# Tuning a nanobody against a NifU family protein

The target is a NifU family protein from a Chloroflexota bacterium, possibly one domain of a longer chain. Proteins of this family are known for helping to assemble iron-sulfur clusters.

The binding site is mostly helical, with a short stretch of loop, and mixes hydrophobic side chains with charged and polar ones. The binder is a 122-residue nanobody, whose variable loops are called CDR1, CDR2 and CDR3. All structures and outcomes here are computed, and it would take experiments to confirm any effect on binding.

Target sequence: MRDQIEGVLEKFRPGFQADGADLALGNVDGGNVEVKLLVGPNTCEECMLPPDQLEKMFEMSIKQSVATVQSVKVVREEALT

Starting nanobody: EVQLQASGGGLVQAGGSLRLSCAASGSIRRVLMMAWYRQSPGKERELVAKSVLDYVIYADSVKGRFTISNDAAKNTVDLQMNSLKPEDTAVYYCNAVVLLDNVPPDPLDEVWGQGTQVTVSS

A model of the two together, with the target as the first chain:
């Protein structure tokens, strides 16, 4: 399950990296998935979608590969330098 | 496989308009995200506009002048560029994340188009 979810997120990473951000897979607890939005000083903040829109996008995308996923939570993390 | 074709670039006078088009081809069930980025010589690529599940984001530098629009039936995303300025001169790239139709366990693809040159003369 975790590897399949990471495979989906890898498709999104180039776009976020173009905006000065990145993604990482956080906790996976049953069907509940945490996606970390990695940001830093060079992140284009105006480029970022609201958390609820990101969650909808990731949920839709991950469910296509991993039907047992129920929800996605996006958490922001100041991890890029 | 999925390919993006960007078109509509060219030379225009300041204050003029251009319409860019990005067409996605291949076995696509749905376009999840489509975006326009631009890159001027000596600068990093920057976002111009992004459309995700009907939510739209514009860079501050183009708000009120540029409009993104999609045609889901044709899998195209257009960028209408009005009130063009010399600083809008760049190569414009389209980018998409798509859901593939009837594909193996990895139903997503991320693709970039070749650039289209936009030149705005004063």
């Amino acid at each position: 399950m975790r590897d399949q979810i990471e495979g989906v997120l890898e498709k999104f990473r180039p776009g976020f990296q173009a905006d000065g951000a990145d993604l990482a897979l956080g906790n996976v607890d049953g069907g509940n998935v945490e996606v970390k939005l990695l940001v830093g000083p060079n992140t284009c903040e105006e480029c970022m979608l609201p958390p609820d829109q990101l969650e909808k996008m990731f949920e839709m995308s991950i469910k296509q590969s991993v039907a047992t996923v129920q929800s996605v939570k996006v958490v922001r993390e100041e991890a890029l330098t | 496989e999925v390919q993006l074709q960007a078109s509509g670039g060219g030379l225009v006078q300041a204050g003029g308009s251009l319409r860019l088009s990005c067409a996605a081809s291949g076995s696509i069930r749905r376009v999840l995200m489509m975006a326009w980025y631009r890159q001027s010589p000596g600068k990093e690529r920057e976002l111009v506009a992004k459309s995700v599940l009907d939510y739209v984001i514009y860079a501050d530098s183009v708000k009120g002048r540029f409009t993104i629009s999609n045609d889901a039936a044709k899998n195209t995303v257009d960028l209408q560029m009005n009130s063009l300025k010399p600083e809008d001169t760049a190569v414009y790239y389209c980018n998409a994340v798509v859901l593939l139709d009837n594909v193996p366990p990895d139903p997503l693809d991320e693709v970039w188009g070749q650039g289209t040159q936009v030149t705005v003369s004063s």

Residues are numbered sequentially along each chain, without an antibody numbering scheme. On the target, the site runs from Val8 to Asp19 and from Glu46 to Ser65, with the loop at Met48, Leu49 and Pro50. Each mutant makes one change to the parent sequence, meaning the best design so far, and is compared with it.

## Ile57Glu

Q: What happens when the binder's Ile57, in CDR2, becomes glutamate?

A: The mutant ranks worse. Isoleucine rests against the target's Cys47 and Leu49, whereas with glutamate the model cannot place the nanobody reliably. A carboxylate is costly to remove from water, and these nonpolar neighbors probably offer little in return. Ile57 stays.

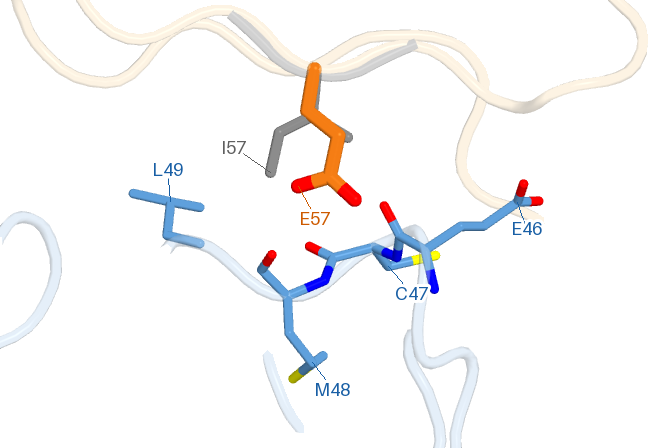
Ile57Glu laid onto the parent's pose near target Glu46, Cys47, Met48 and Leu49, with the old side chain gray, the new one orange and target residues blue. Throughout, dashed lines are the polar contacts of just the one model drawn; the discussion ignores those that don't recur across predictions.

## Asp106Ser

Q: How does serine do in place of the binder's Asp106, in CDR3?

A: It ranks worse, so the parent sequence is unchanged. Aspartate forms a salt bridge with the target's Lys11, and the serine mutant has no dependable pose. Serine can hydrogen-bond, but it lacks the negative charge that seems to matter here.

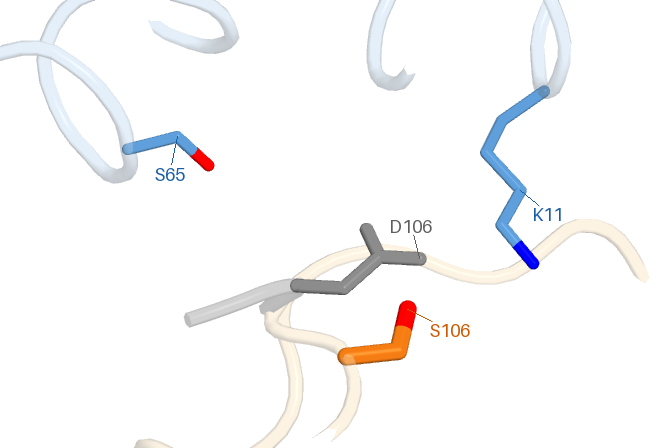
Asp106Ser, shown with target Lys11 and Ser65.

## Lys50Asn

Q: What does asparagine do at the binder's Lys50, in CDR2?

A: This mutant ranks far worse and is dropped. Lysine makes a salt bridge to the target's Asp19 and a hydrogen bond to the backbone of its Cys47, linking two separate parts of the site. With asparagine, the binding arrangement becomes uncertain. A shorter, neutral side chain presumably cannot do both jobs.

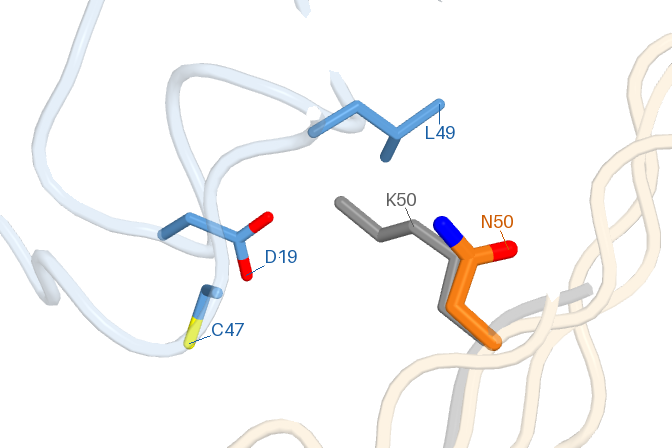
Lys50Asn laid onto the parent's pose, with target Asp19, Cys47 and Leu49.

## Lys50Leu

Q: And if the binder's Lys50 becomes leucine?

A: The result again ranks far worse, and no trustworthy pose emerges. Leucine can mimic part of lysine's hydrocarbon stem, but it has nothing to offer the target's Asp19 carboxylate or Cys47 backbone. Both replacements point to the charged tip as the important part, and Lys50 remains.

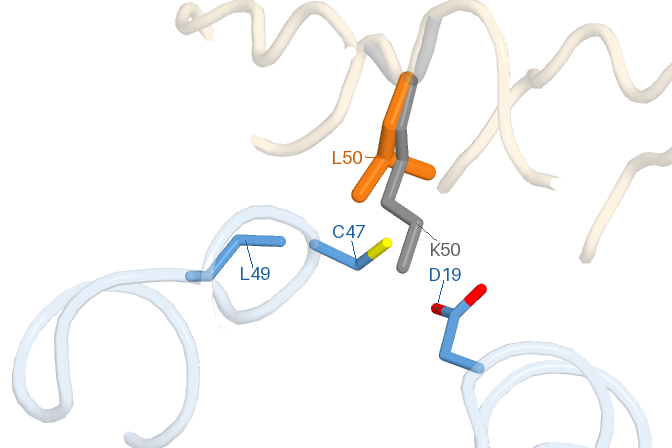
Lys50Leu laid onto the parent's pose, with target Asp19, Cys47 and Leu49.

## Leu32Val

Q: What comes of shortening the binder's Leu32, in CDR1, to valine?

A: The mutant ranks far better and becomes the parent sequence. Leucine only grazes the target's Phe12, Met60 and Ser61, while valine nestles against Phe12 and Met60. The binder's Lys50 also gains contact with target Leu49.

A smaller side chain making firmer contact may seem odd. One plausible reading is that compact valine fits this hydrophobic patch more neatly and lets the surrounding surfaces settle together.

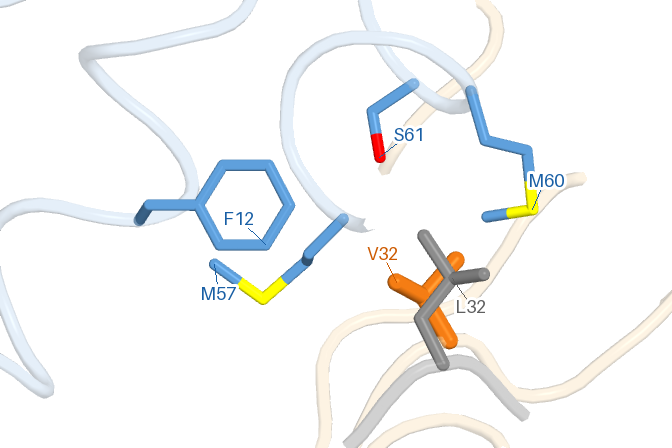
Leu32Val, shown with target Phe12, Met57, Met60 and Ser61.

## Val97Leu

Q: How does the design respond when the binder's Val97, in CDR3, grows to leucine?

A: It ranks worse, and valine is kept. Leucine retains contact with the target's Phe12 and adds Lys11. Elsewhere, binder Tyr55, Ile57 and Leu108 pick up target Leu49, Met48 and Phe12, respectively.

However, the binder's Val32 loses target Phe12, and its framework Tyr37 loses both a hydrogen bond to the target's Gly15 backbone and its packing against Asp19. The extra bulk appears to shift the interface, trading useful contacts for less useful ones.

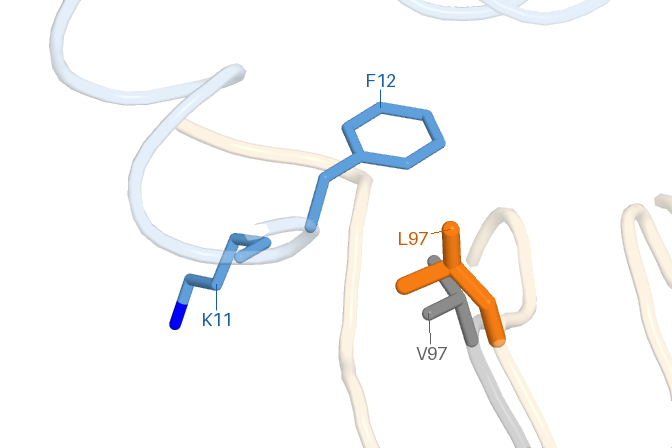
Val97Leu, shown with target Lys11 and Phe12.

## Leu108Val

Q: What is the effect of valine at the binder's Leu108, in CDR3?

A: The two designs rank about the same, so Leu108 stays. Leucine touches the target's Val8, Lys11 and Ser61, and valine keeps Val8 and Lys11. Binder Leu99 takes over the Ser61 contact, and binder Leu100 gains a backbone hydrogen bond to target Gln64.

Meanwhile, binder Lys50 loses target Leu49, and binder Asp60 loses a backbone hydrogen bond to target Glu46. The gains and losses seem to cancel.

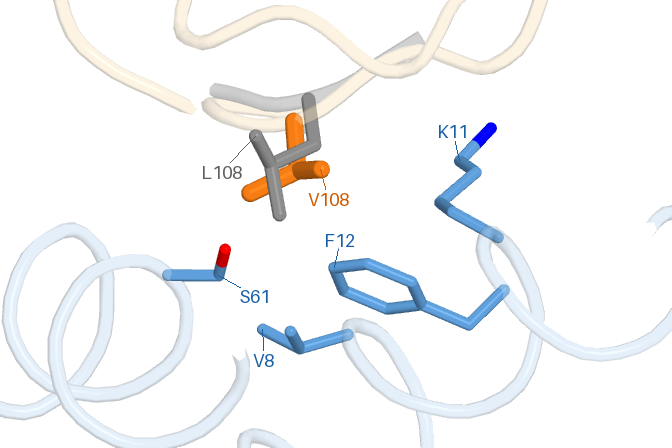
Leu108Val, shown with target Val8, Lys11, Phe12 and Ser61.

## Tyr55Gln

Q: What follows when glutamine replaces the binder's Tyr55, in CDR2?

A: The mutant ranks far worse and is set aside. Tyrosine lies against the target's Pro50 and Gln53, but with glutamine the complex cannot be modelled with confidence. Aromatic rings pair well with proline, and a flexible amide is probably a poor substitute for that broad, flat face.

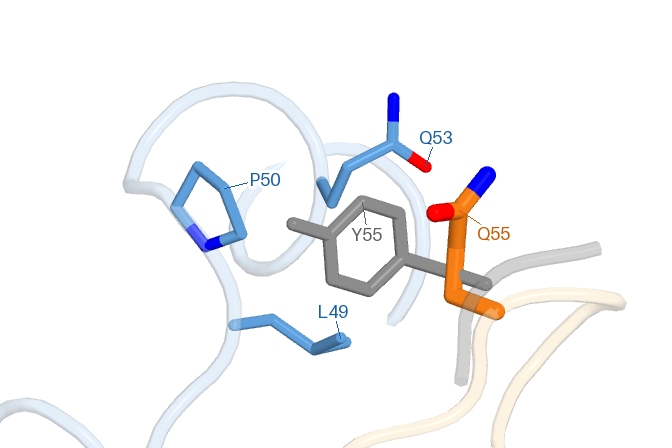
Tyr55Gln, shown with target Leu49, Pro50 and Gln53.

## Ile57Asp

Q: How does aspartate fare at the binder's Ile57?

A: It ranks far worse, leaving isoleucine in place. In this parent, Ile57 sits against the target's Cys47, and the aspartate mutant finds no reliable pose. As with glutamate, a charge in a nonpolar spot is the likely problem. Repulsion from the target's nearby Glu46 could add to it.

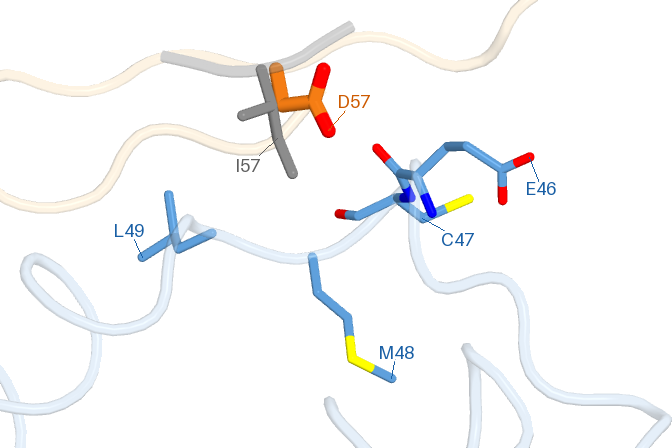
Ile57Asp, shown with target Glu46, Cys47, Met48 and Leu49.

## Leu53Ala

Q: What if the binder's Leu53, in CDR2, is trimmed to alanine?

A: This one ranks worse and is not carried forward. Leucine leans on the target's Lys56 and Met57, whereas alanine makes no lasting contact. Binder Val52 also loses target Met57, and binder Asp60 loses its backbone hydrogen bond to target Glu46.

Binder Tyr55, Ile57 and Leu108 gain target Leu49, Met48 and Phe12, respectively, but apparently not enough to compensate. A lone methyl group seems too short to cover this helix.

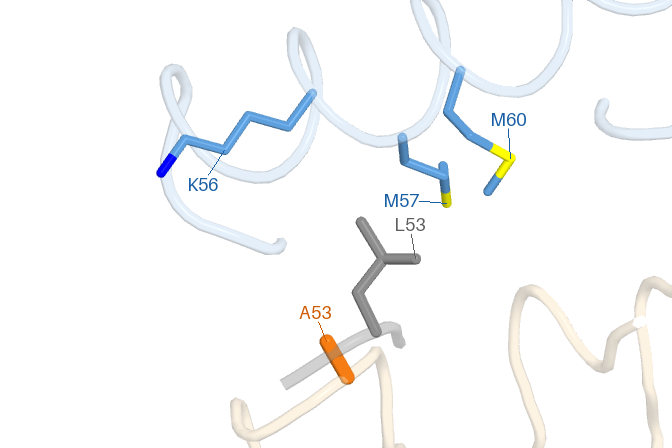
Leu53Ala, shown with target Lys56, Met57 and Met60.

## Leu108Tyr

Q: What does tyrosine do at the binder's Leu108?

A: The mutant ranks far worse, so the parent sequence stands. Leucine's fit against the target's Val8, Lys11 and Ser61 gives way to an uncertain pose. Since the smaller valine is tolerated, a reasonable inference is that this space takes a modest aliphatic group but not a long, rigid ring with a polar tip.

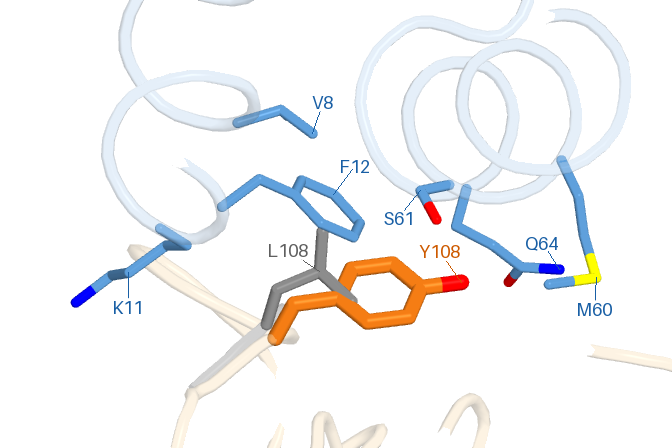
Leu108Tyr, shown with target Val8, Lys11, Phe12, Met60, Ser61 and Gln64.

## Glu110Met

Q: How does methionine compare with the binder's Glu110, in CDR3?

A: There is no real change in rank, and Glu110 is retained. Both side chains lie against the target's Lys11 and Pro14. In the mutant, binder Met33 also reaches target Met57, and binder Tyr55 reaches target Leu49. Although glutamate is next to a lysine, its role here looks more like packing than charge pairing, and methionine can do that too.

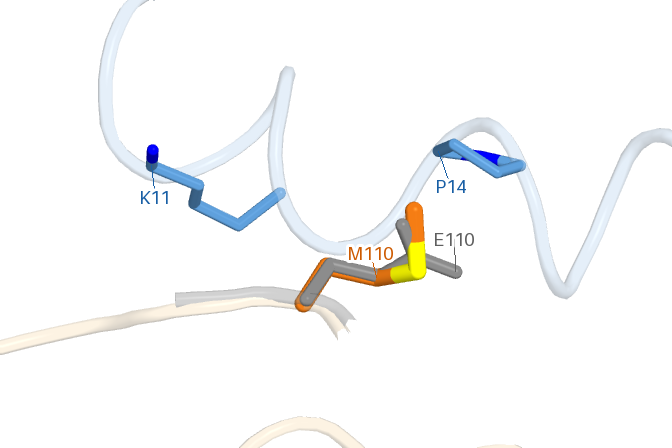
Glu110Met, shown with target Lys11 and Pro14.

## Val32Thr

Q: What happens when the binder's Val32 becomes threonine?

A: It ranks far worse, and Val32 stays. Valine fits against the target's Phe12 and Met60, while threonine leaves the nanobody without a convincing pose. The two are nearly the same shape, with a hydroxyl replacing a methyl. Taken with the leucine result, this suggests that the patch needs a side chain that is both compact and nonpolar.

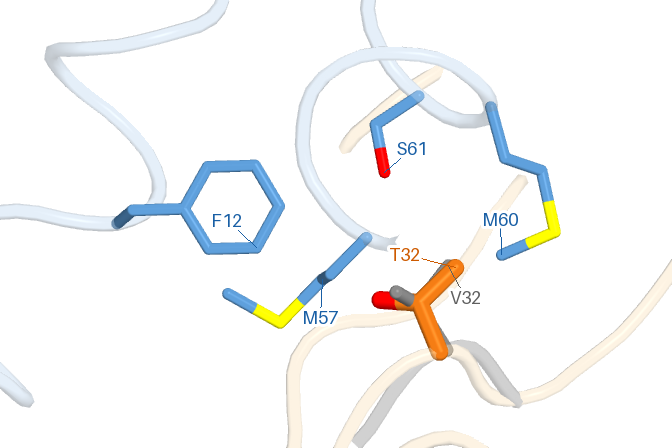
Val32Thr, shown with target Phe12, Met57, Met60 and Ser61.

## Met33Leu

Q: What comes of leucine at the binder's Met33, in CDR1?

A: The mutant ranks better and takes over as the parent sequence. Methionine has no consistent contact with the target, but leucine settles against the target's Met57. Binder Tyr55 also gains target Leu49. Leucine is branched and less flexible, so it may present a steadier hydrophobic surface to the helix.

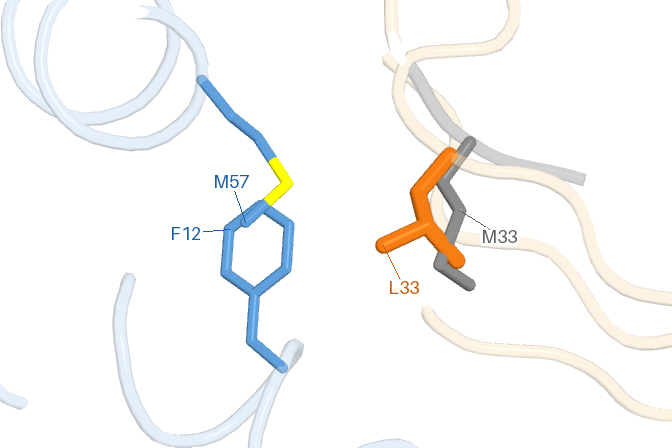
Met33Leu, shown with target Phe12 and Met57.

## Lys50Leu revisited

Q: How does the binder's Lys50Leu change fare in the current parent?

A: Once more it ranks far worse and is discarded. Lysine now touches the target's Leu49, besides its salt bridge to Asp19 and hydrogen bond to the Cys47 backbone. Leucine might suit that hydrophobic neighbor, yet the pose is again unreliable. Better packing in CDR1 does not appear to make the polar links dispensable.

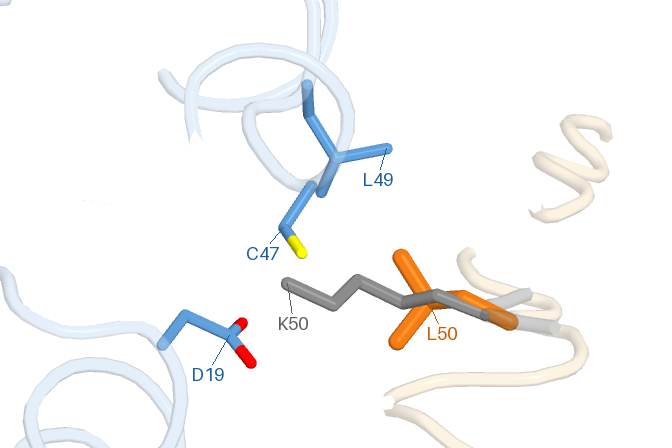
Lys50Leu laid onto the current parent's pose, with target Asp19, Cys47 and Leu49.

## Asp106Trp

Q: What is the effect of tryptophan at the binder's Asp106?

A: This mutant ranks far worse, so aspartate remains. The salt bridge to the target's Lys11 disappears, and tryptophan merely brushes its Gln64. Binder Pro107 loses target Gln64, and binder Leu33 loses target Met57. As with serine, the missing charge is a likely cause, and the large ring may also disturb how CDR3 sits.

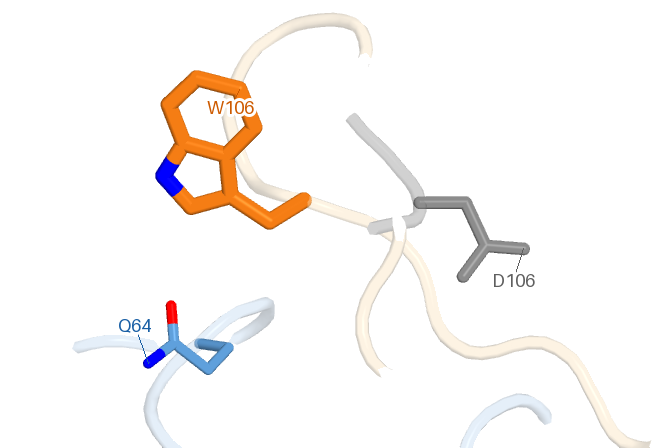
Asp106Trp, with the parent laid onto the mutant's pose and target Gln64 drawn.

## Arg30Val

Q: How does valine do in place of the binder's Arg30, in CDR1?

A: It ranks about level with the parent, which keeps Arg30. Arginine rests on the target's Met60, while valine has no persistent contact. Binder Val32 gains target Met57, and binder Pro107 loses target Gln64. The arginine's contact seems to be one the interface can spare.

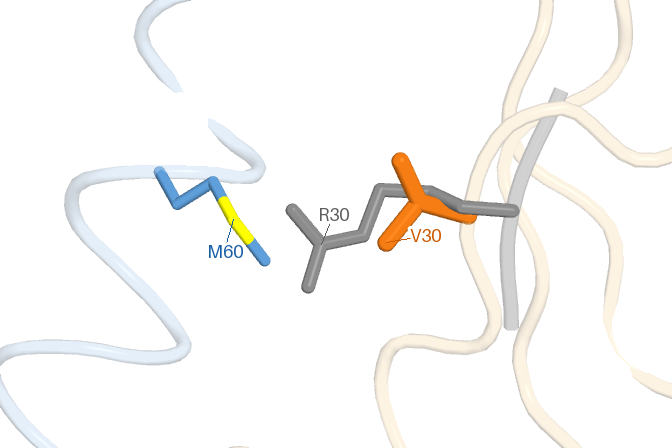
Arg30Val, shown with target Met60.

## Arg30Pro

Q: And if the binder's Arg30 becomes proline?

A: The mutant ranks worse and is not kept. Proline gives up the contact with the target's Met60, but so does valine, so that loss alone does not explain the result. Proline restricts the backbone and lacks an amide hydrogen, which may interfere with the shape of CDR1.

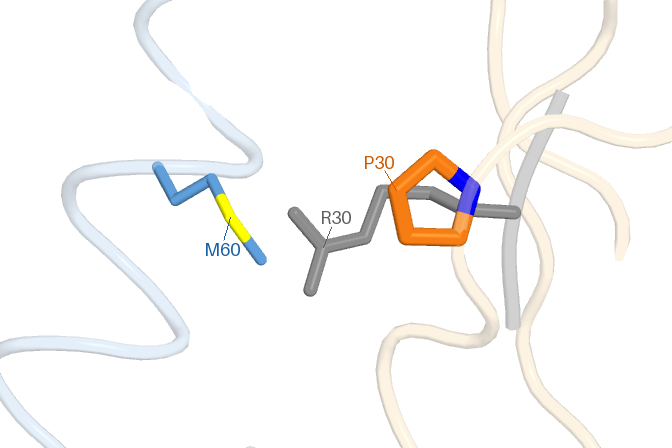
Arg30Pro, shown with target Met60.

## Ile57Leu

Q: What happens when the binder's Ile57 becomes its isomer, leucine?

A: It ranks better and becomes the parent sequence. Both side chains touch the target's Cys47 and Leu49, so the contacts do not explain the gain. Leucine keeps the nonpolar character that glutamate and aspartate lack, and branching one carbon farther out may give a slightly more comfortable fit.

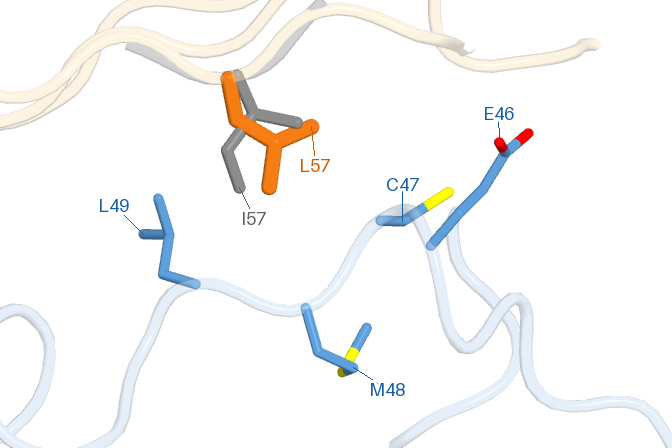
Ile57Leu, shown with target Glu46, Cys47, Met48 and Leu49.

## The resulting design

The best design overall carries Leu32Val, Met33Leu and Ile57Leu, each a swap of one hydrophobic side chain for another. It ranks far better than the starting nanobody, and its interface is predicted with confidence. In this model, binder Leu33 touches the target's Phe12 as well as Met57.

Final nanobody: EVQLQASGGGLVQAGGSLRLSCAASGSIRRVVLMAWYRQSPGKERELVAKSVLDYVLYADSVKGRFTISNDAAKNTVDLQMNSLKPEDTAVYYCNAVVLLDNVPPDPLDEVWGQGTQVTVSS

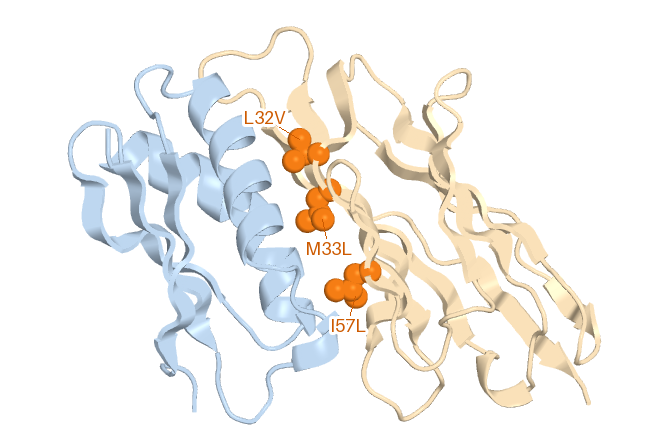
The whole final complex, with the target pale blue, the binder pale orange and the side chains that differ from the start as orange spheres.

## What this target wants from a binder

The predictions favor closely fitted aliphatic side chains over the target's Phe12, Met57 and Met60. On the binder, that means valine at 32 and 97 and leucine at 33 and 53. Around the target's loop, they favor leucine at binder position 57, against Cys47 and Leu49, and tyrosine at 55, against Leu49, Pro50 and Gln53.

They also favor keeping the charge pairs: binder Lys50 with target Asp19, supported by its bond to the target's Cys47 backbone, and binder Asp106 with target Lys11. Binder Tyr37 and Arg29 hydrogen-bond to the target in both the starting and final models, though neither is tested directly.

There is some freedom at binder positions 30 and 108, which accept valine, and at 110, which accepts methionine. The predictions argue against acids at binder position 57, a hydroxyl at 32, proline at 30, extra bulk at 32, 97 or 108, and losing the broad contact surface at 53 or 55. Above all, they favor refining hydrophobic shape while leaving the salt bridges intact.